The binder covered a largely nonpolar patch on the bacterial RsbT antagonist protein RsbS, made of a short helix, the loop after it and a neighbouring strand, with charged side chains at the rim.

Target sequence: MKSKVVPTIKLYDYLLVPIQIELDDNTVERLQMQILHEIHENDVRGIIIDVSMVDVIDSYISFVLSETAGMAKAMGCHTVLCGIQPQVALTLAQMGIRLKDIITARSLEDAIDILDELE

Starting minibinder, 66 residues: MTLDEKTQKLISLMKQGKTQDNPEFNKLKEEVKKEAKKEYSAFANIVLIAVDAIEKKIEEERKKQQ

In silico complex, binder last:
């Protein structure tokens, strides 16, 4: 039985993942499984994760998101994270968190433009 | 200097309070902005978002003193 952590929307060859829940260790691990399953099932070339409603991204959540992006990249799918809140950005910068294999964008529109450029 | 080194320097200047009124900070910020775009650097972009937030807060404080 397929258990979705968040709703997803297919947009062109991209998957939009609007995060509308608080991410904790359990939910981010389940989100990883959902995303990888949907990449396989839907033949997507890009993932856009919208975190505009996410107040906290700590080091573990960052690690799982980066691991997910790396796995997606191995499947031919680029990952863009958009909507990082200013206070979240400040925390990530102060902690030196890199978000390996993730591209950042200011908005959904910018994320789409980036993915179109990467072809 | 690498993009990472420039980005770390930008953070250092920000912690010293040397921001939008400082020529070295402004020059470095523009270099980081340009290179982050070319390299698709998530860390540099995150730092730029943080810098923008700090600069905005400083400007808001200045308006309260008017």
């Amino acid at each position: 039985m397929k258990s979705k952590v968040v709703p997803t929307i297919k947009l062109y060859d991209y998957l939009l993942v609007p995060i509308q829940i608080e991410l904790d260790d359990n939910t981010v691990e389940r989100l990883q499984m959902q995303i990888l399953h949907e990449i396989h099932e839907n033949d997507v070339r890009g993932i856009i994760i919208d975190v505009s409603m996410v107040d906290v991204i700590d080091s573990y959540i960052s690690f799982v998101l980066s691991e997910t992006a790396g796995m997606a990249k191995a499947m031919g799918c680029h990952t863009v994270l958009c909507g990082i809140q200013p206070q979240v950005a400040l925390t990530l910068a102060q902690m030196g968190i890199r978000l390996k294999d993730i591209i950042t964008a200011r908005s959904l529109e910018d994320a789409i433009d980036i993915l179109d450029e990467l072809e | 200097m690498t993009l990472d080194e420039k980005t770390q320097k930008l953070i250092s200047l920000m912690k010293q309070g040397k921001t939008q009124d400082n020529p070295e900070f402004n020059k470095l910020k523009e270099e980081v902005k340009k290179e982050a775009k070319k390299e698709y650097s998530a860390f540099a972009n995150i730092v730029l978002i943080a810098v923008d937030a700090i600069e905005k807060k400083i400007e808001e404080e200045r308006k309260k003193q008017q």

All structures and effects on binding here were computed from a prediction of the interface, not measured. At the start, the binder's third helix supplied most contacts, with its Ile46 nestled among target Ile84, Ala89, Leu92, Ala93 and Leu99. Each candidate added one mutation to the best design so far.

The first candidate, p.Ile49Met, was a predicted setback. Binder Ile49, on the third helix, had rested against target Ala89, and with methionine the binder could not be placed reliably. Both residues are nonpolar, so isoleucine's branched, less flexible shape may have mattered.

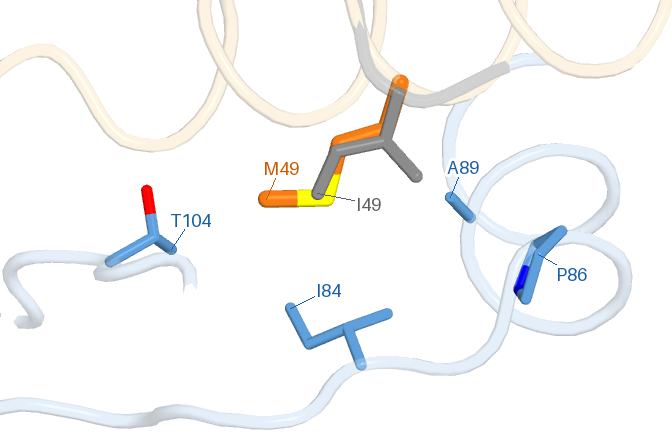
Close-up of p.Ile49Met, with the old side chain gray, the new one orange, and target Ile84, Pro86, Ala89 and Thr104 blue. Here and below, any dashes link polar atoms that lie close in one sampled model; the text follows the consensus of the predictions, so the two can differ.

After p.Ile49Lys, the binder was predicted to hold the target far more loosely than the starting design did. No dependable binding arrangement emerged. Lysine probably brought a charge to the nonpolar spot beside target Ala89, where shedding water would be costly.

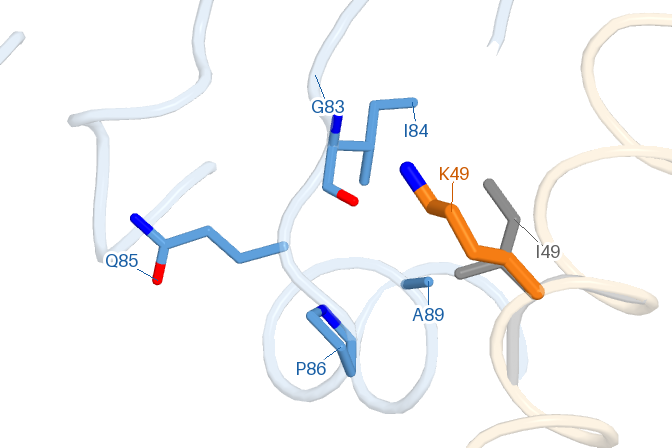
The p.Ile49Lys variant laid onto the earlier pose, with target Gly83, Ile84, Gln85, Pro86 and Ala89.

When p.Phe43Tyr was introduced, the computed verdict was severe impairment. Binder Phe43, early in the third helix, had lain against target loop residues Gly96, Ile97 and Arg98, whereas the variant's position was uncertain. Tyrosine adds only a hydroxyl, which may have lacked room or a hydrogen-bond partner.

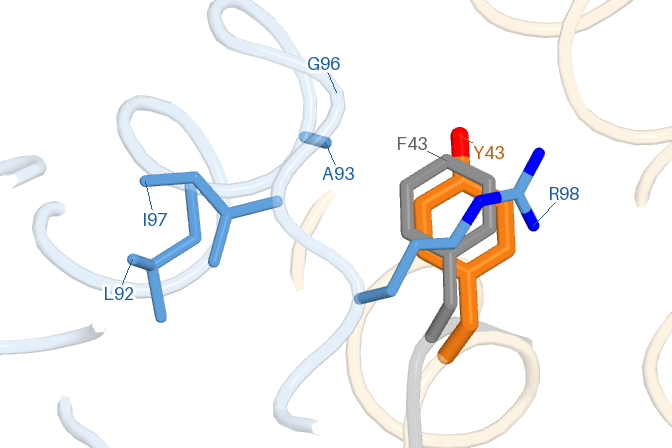
Close-up of p.Phe43Tyr with target Leu92, Ala93, Gly96, Ile97 and Arg98.

The predicted change in binding for p.Ser41Gln was a large decrease. Binder Ser41, in the loop before the third helix, had only grazed target Thr104, and glutamine left the docking unresolved. So slight a contact did not explain the loss.

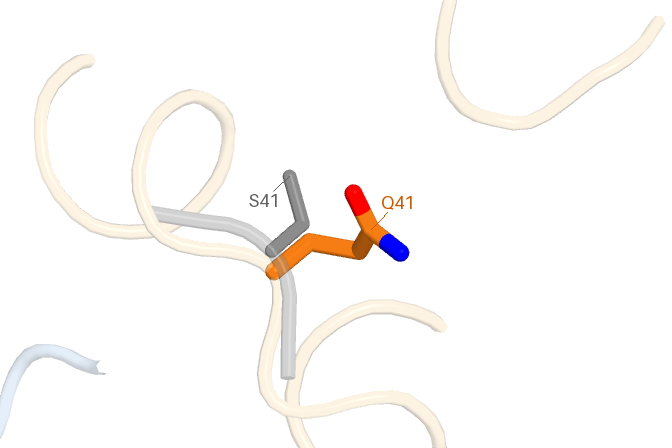
Close-up of p.Ser41Gln, with no target residue near enough to draw.

With p.Ala50Ile in place, the modelled binder fell far short of the starting design. Binder Ala50, on the third helix, had sat against target Leu90, and isoleucine gave no trustworthy complex. The helices may have approached too closely there for a bulky side chain.

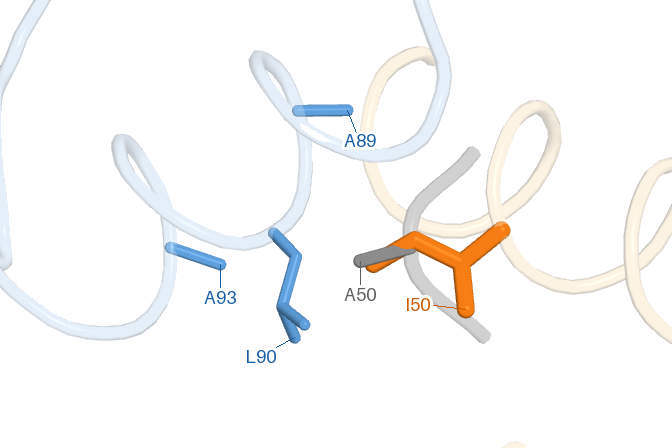
Close-up of p.Ala50Ile with target Ala89, Leu90 and Ala93.

The mutation p.Tyr40Arg was a predicted improvement and was carried forward. In the binder's loop, Tyr40 had touched target Ile103, Ile114 and Leu118. Arginine kept the Ile103 contact and traded the others for a salt bridge to target Glu117. Its long hydrocarbon stem and positive tip apparently suited this boundary between nonpolar and acidic surface.

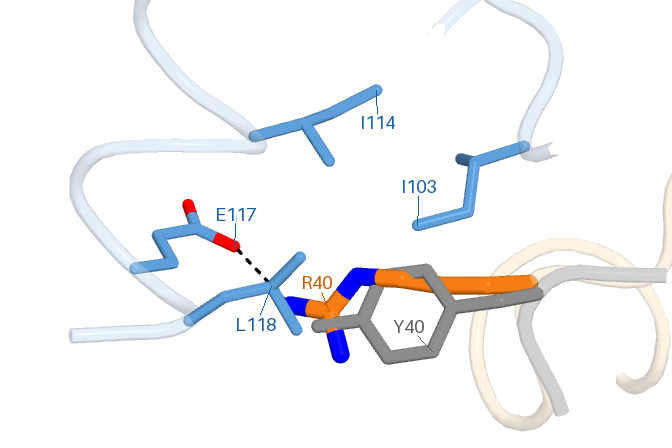
Close-up of p.Tyr40Arg with target Ile103, Ile114, Glu117 and Leu118.

After p.Arg40Glu, the expected grip was far looser than that of the best design so far. The binder lost the positive charge that had paired with target Glu117 and could no longer be positioned with confidence. Repulsion between the glutamates was a plausible cause.

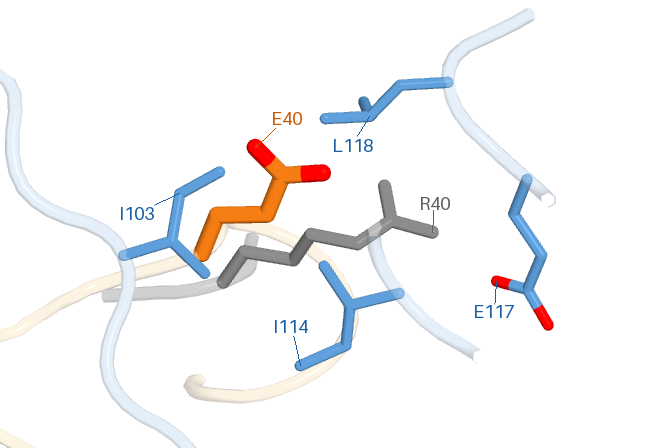
Close-up of p.Arg40Glu with target Ile103, Ile114, Glu117 and Leu118.

When p.Arg40Asp was introduced, predicted binding was greatly impaired. The placement was again unreliable. Aspartate would also present a negative charge to target Glu117, and it has little of the stem with which arginine could cover target Ile103.

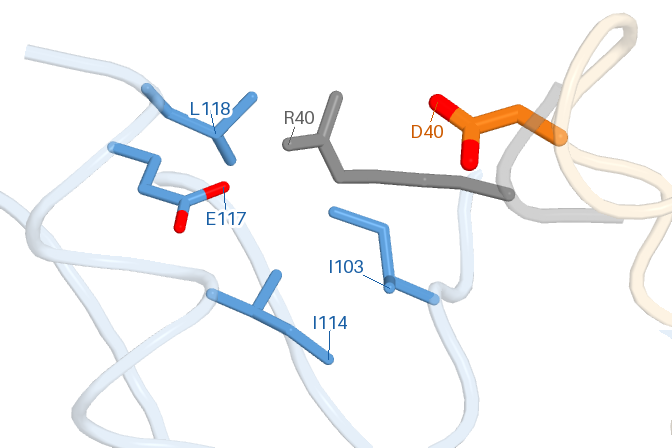
Close-up of p.Arg40Asp with target Ile103, Ile114, Glu117 and Leu118.

For p.Ala42Glu, computed binding dropped sharply. Binder Ala42, on the third helix, had lightly brushed target Arg98, Leu99, Ile102 and Thr104, and the variant had no well-defined docking. Despite the nearby arginine, this space was perhaps too tight or too nonpolar for glutamate.

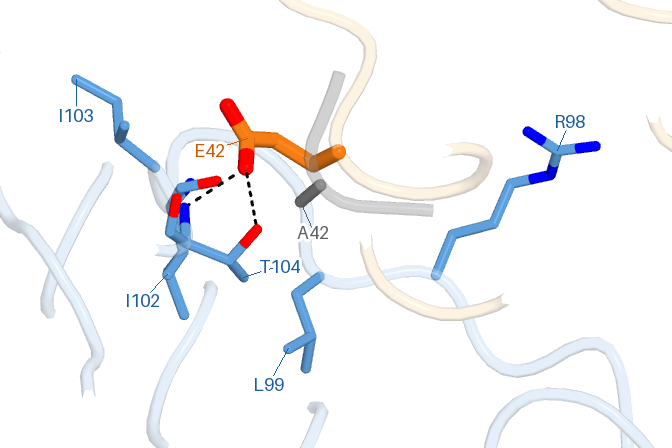
Close-up of p.Ala42Glu with target Arg98, Leu99, Ile102, Ile103 and Thr104.

With p.Phe43Trp in place, the binder was predicted to outperform the best design so far, and the mutation was kept alongside Arg40. Tryptophan retained phenylalanine's contacts with target Gly96, Ile97 and Arg98 and also reached Leu92 and Ala93. The broader ring seemed to fill the junction of helix and loop better, suggesting that tyrosine's trouble lay in its hydroxyl rather than in size alone.

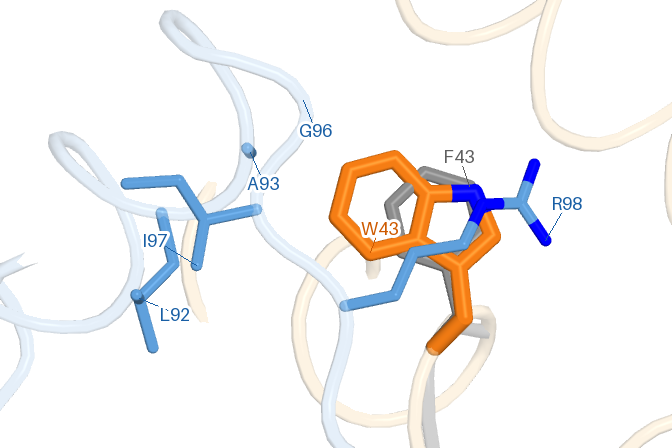
Close-up of p.Phe43Trp with target Leu92, Ala93, Gly96, Ile97 and Arg98.

The candidate p.Glu55Ala amounted to a major predicted setback. Neither glutamate nor alanine at this third-helix position of the binder touched the target consistently, so the contacts offered no explanation.

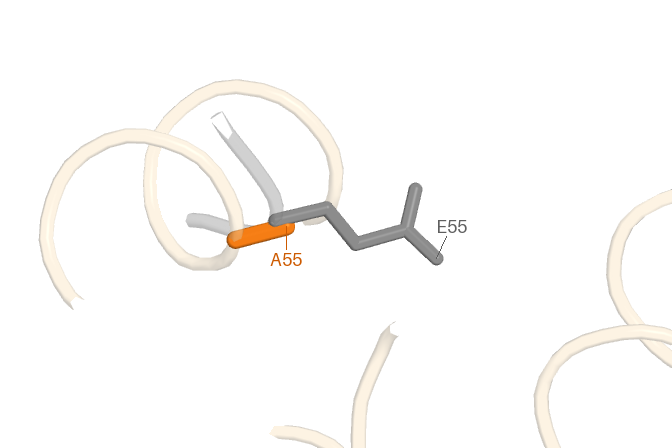
Close-up of p.Glu55Ala, with no target residue near enough to draw.

After p.Ala50Val, the modelled hold was much weaker than that of the best design so far. There, binder Ala50 had fitted against target Ala89 and Leu90, while valine left the binding mode in doubt. As with isoleucine, a side chain branching near the backbone probably crowded the target helix.

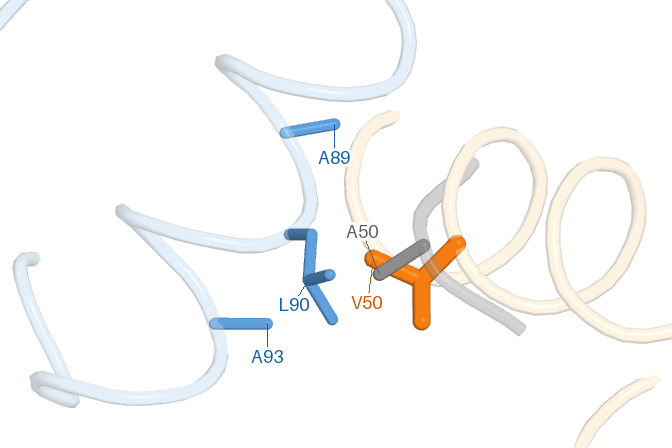
Close-up of p.Ala50Val with target Ala89, Leu90 and Ala93.

When p.Asp4Thr was introduced, the predicted verdict was impairment. On the binder's first helix, the salt bridge from Asp4 to target Arg98 became a hydrogen bond from threonine. Binder Gln8 gained a hydrogen bond to the backbone of target Gln94, and binder Ile11 met target Ala93 and Gln94, but binder Arg40 lost its bridge to target Glu117. The new contacts apparently did not make up for the lost charge pairs.

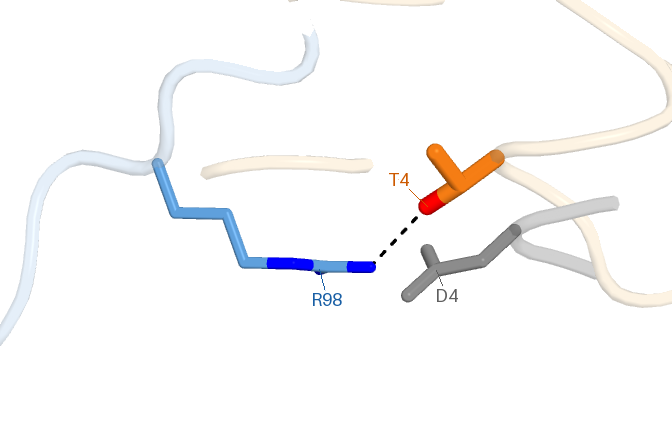
Close-up of p.Asp4Thr with target Arg98, the old binder laid onto the new pose.

The computed change in binding for p.Ala53Phe was an increase, and the mutation joined Arg40 and Trp43. On the binder's third helix, Ala53 had touched target Pro86 and Leu90, and phenylalanine extended this to Gln87. Elsewhere, binder Met14 now met target Leu90, binder Lys15 met target Gln94, and binder Ile49 reached target Pro86. The ring probably helped both by covering more surface and by settling the binder against the target helix.

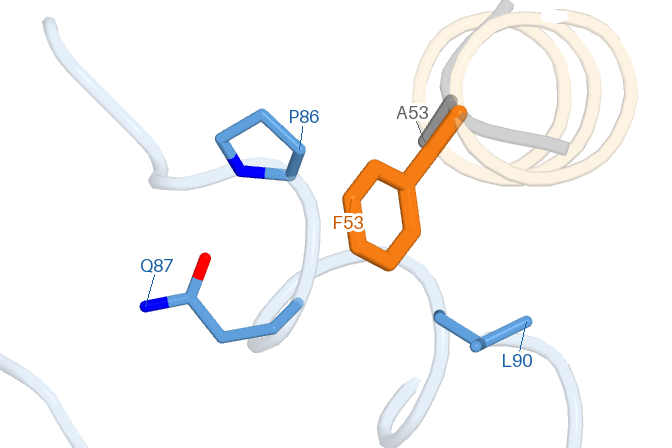
Close-up of p.Ala53Phe with target Pro86, Gln87 and Leu90.

With p.Asn45Thr in place, the binder was predicted to perform far below the best design so far. Binder Asn45, on the third helix, had hydrogen-bonded to target Thr104, whereas threonine merely leaned on it. The shorter side chain may have been unable to make that bond, and a new salt bridge from binder Asp52 to target Arg106 did not compensate.

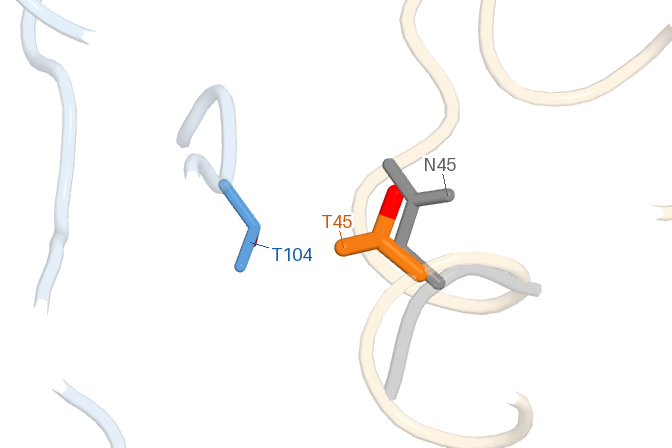
Close-up of p.Asn45Thr with target Thr104.

The mutation p.Met14Gln was a large predicted setback. Binder Met14, on the first helix, had pressed against target Leu90, but the similarly sized, polar glutamine made no lasting contact. Binder Lys15 lost its packing and backbone hydrogen bond with target Gln94, and binder Arg40 lost its salt bridge. Binder Gln8 gained a hydrogen bond to the backbone of target Ala93, and binder Ile11 reached target Ala93 and Gln94. Together these changes suggested that the first helix had shifted without its nonpolar anchor.

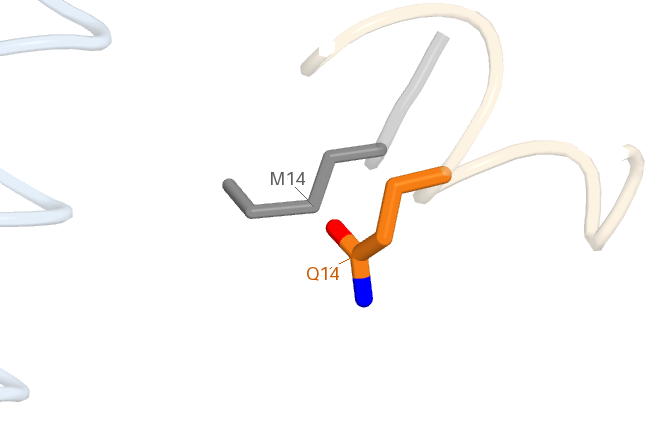
Close-up of p.Met14Gln, the old binder laid onto the new pose, with no target residue near enough to draw.

The best design overall combined p.Tyr40Arg, p.Phe43Trp and p.Ala53Phe. Its predicted binding was far better than that of the starting design, and its interface was modelled with confidence.

Final sequence: MTLDEKTQKLISLMKQGKTQDNPEFNKLKEEVKKEAKKERSAWANIVLIAVDFIEKKIEEERKKQQ

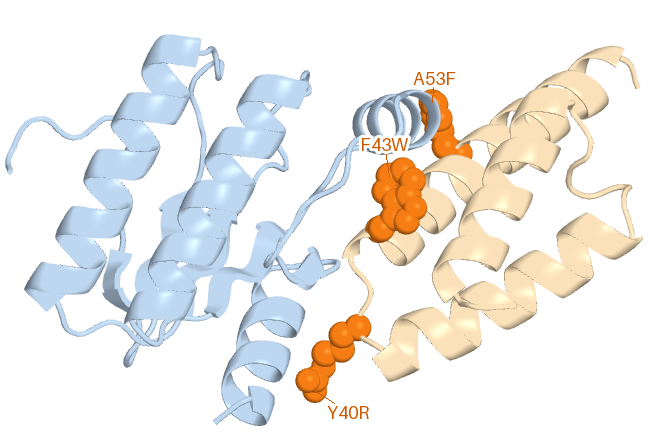
The whole final complex, with the target pale blue, the binder pale orange and side chains that differ from the start as orange spheres.

For this target, the predictions favored a nonpolar core flanked by large aromatic rings: binder Trp43 at the target's helix-loop junction, and binder Phe53 over target Pro86, Gln87 and Leu90. Between them lay the binder's branched Ile46 and Ile49 and small Ala50, while its Met14 and Ile54 also covered target Leu90, though Ile46 and Ile54 were never varied. At the rim, the favored design paired binder Asp4 with target Arg98 and binder Arg40 with target Glu117, and made hydrogen bonds from binder Asn45 to target Thr104 and from binder Lys15 to the backbone of target Gln94.

On the binder, the predictions argued against acidic residues at 40 or 42, tyrosine at 43, methionine or lysine at 49, branched bulk at 50, threonine at 4 or 45, and glutamine at 14. They also favored keeping Ser41 and Glu55, even though these made little or no contact with the target.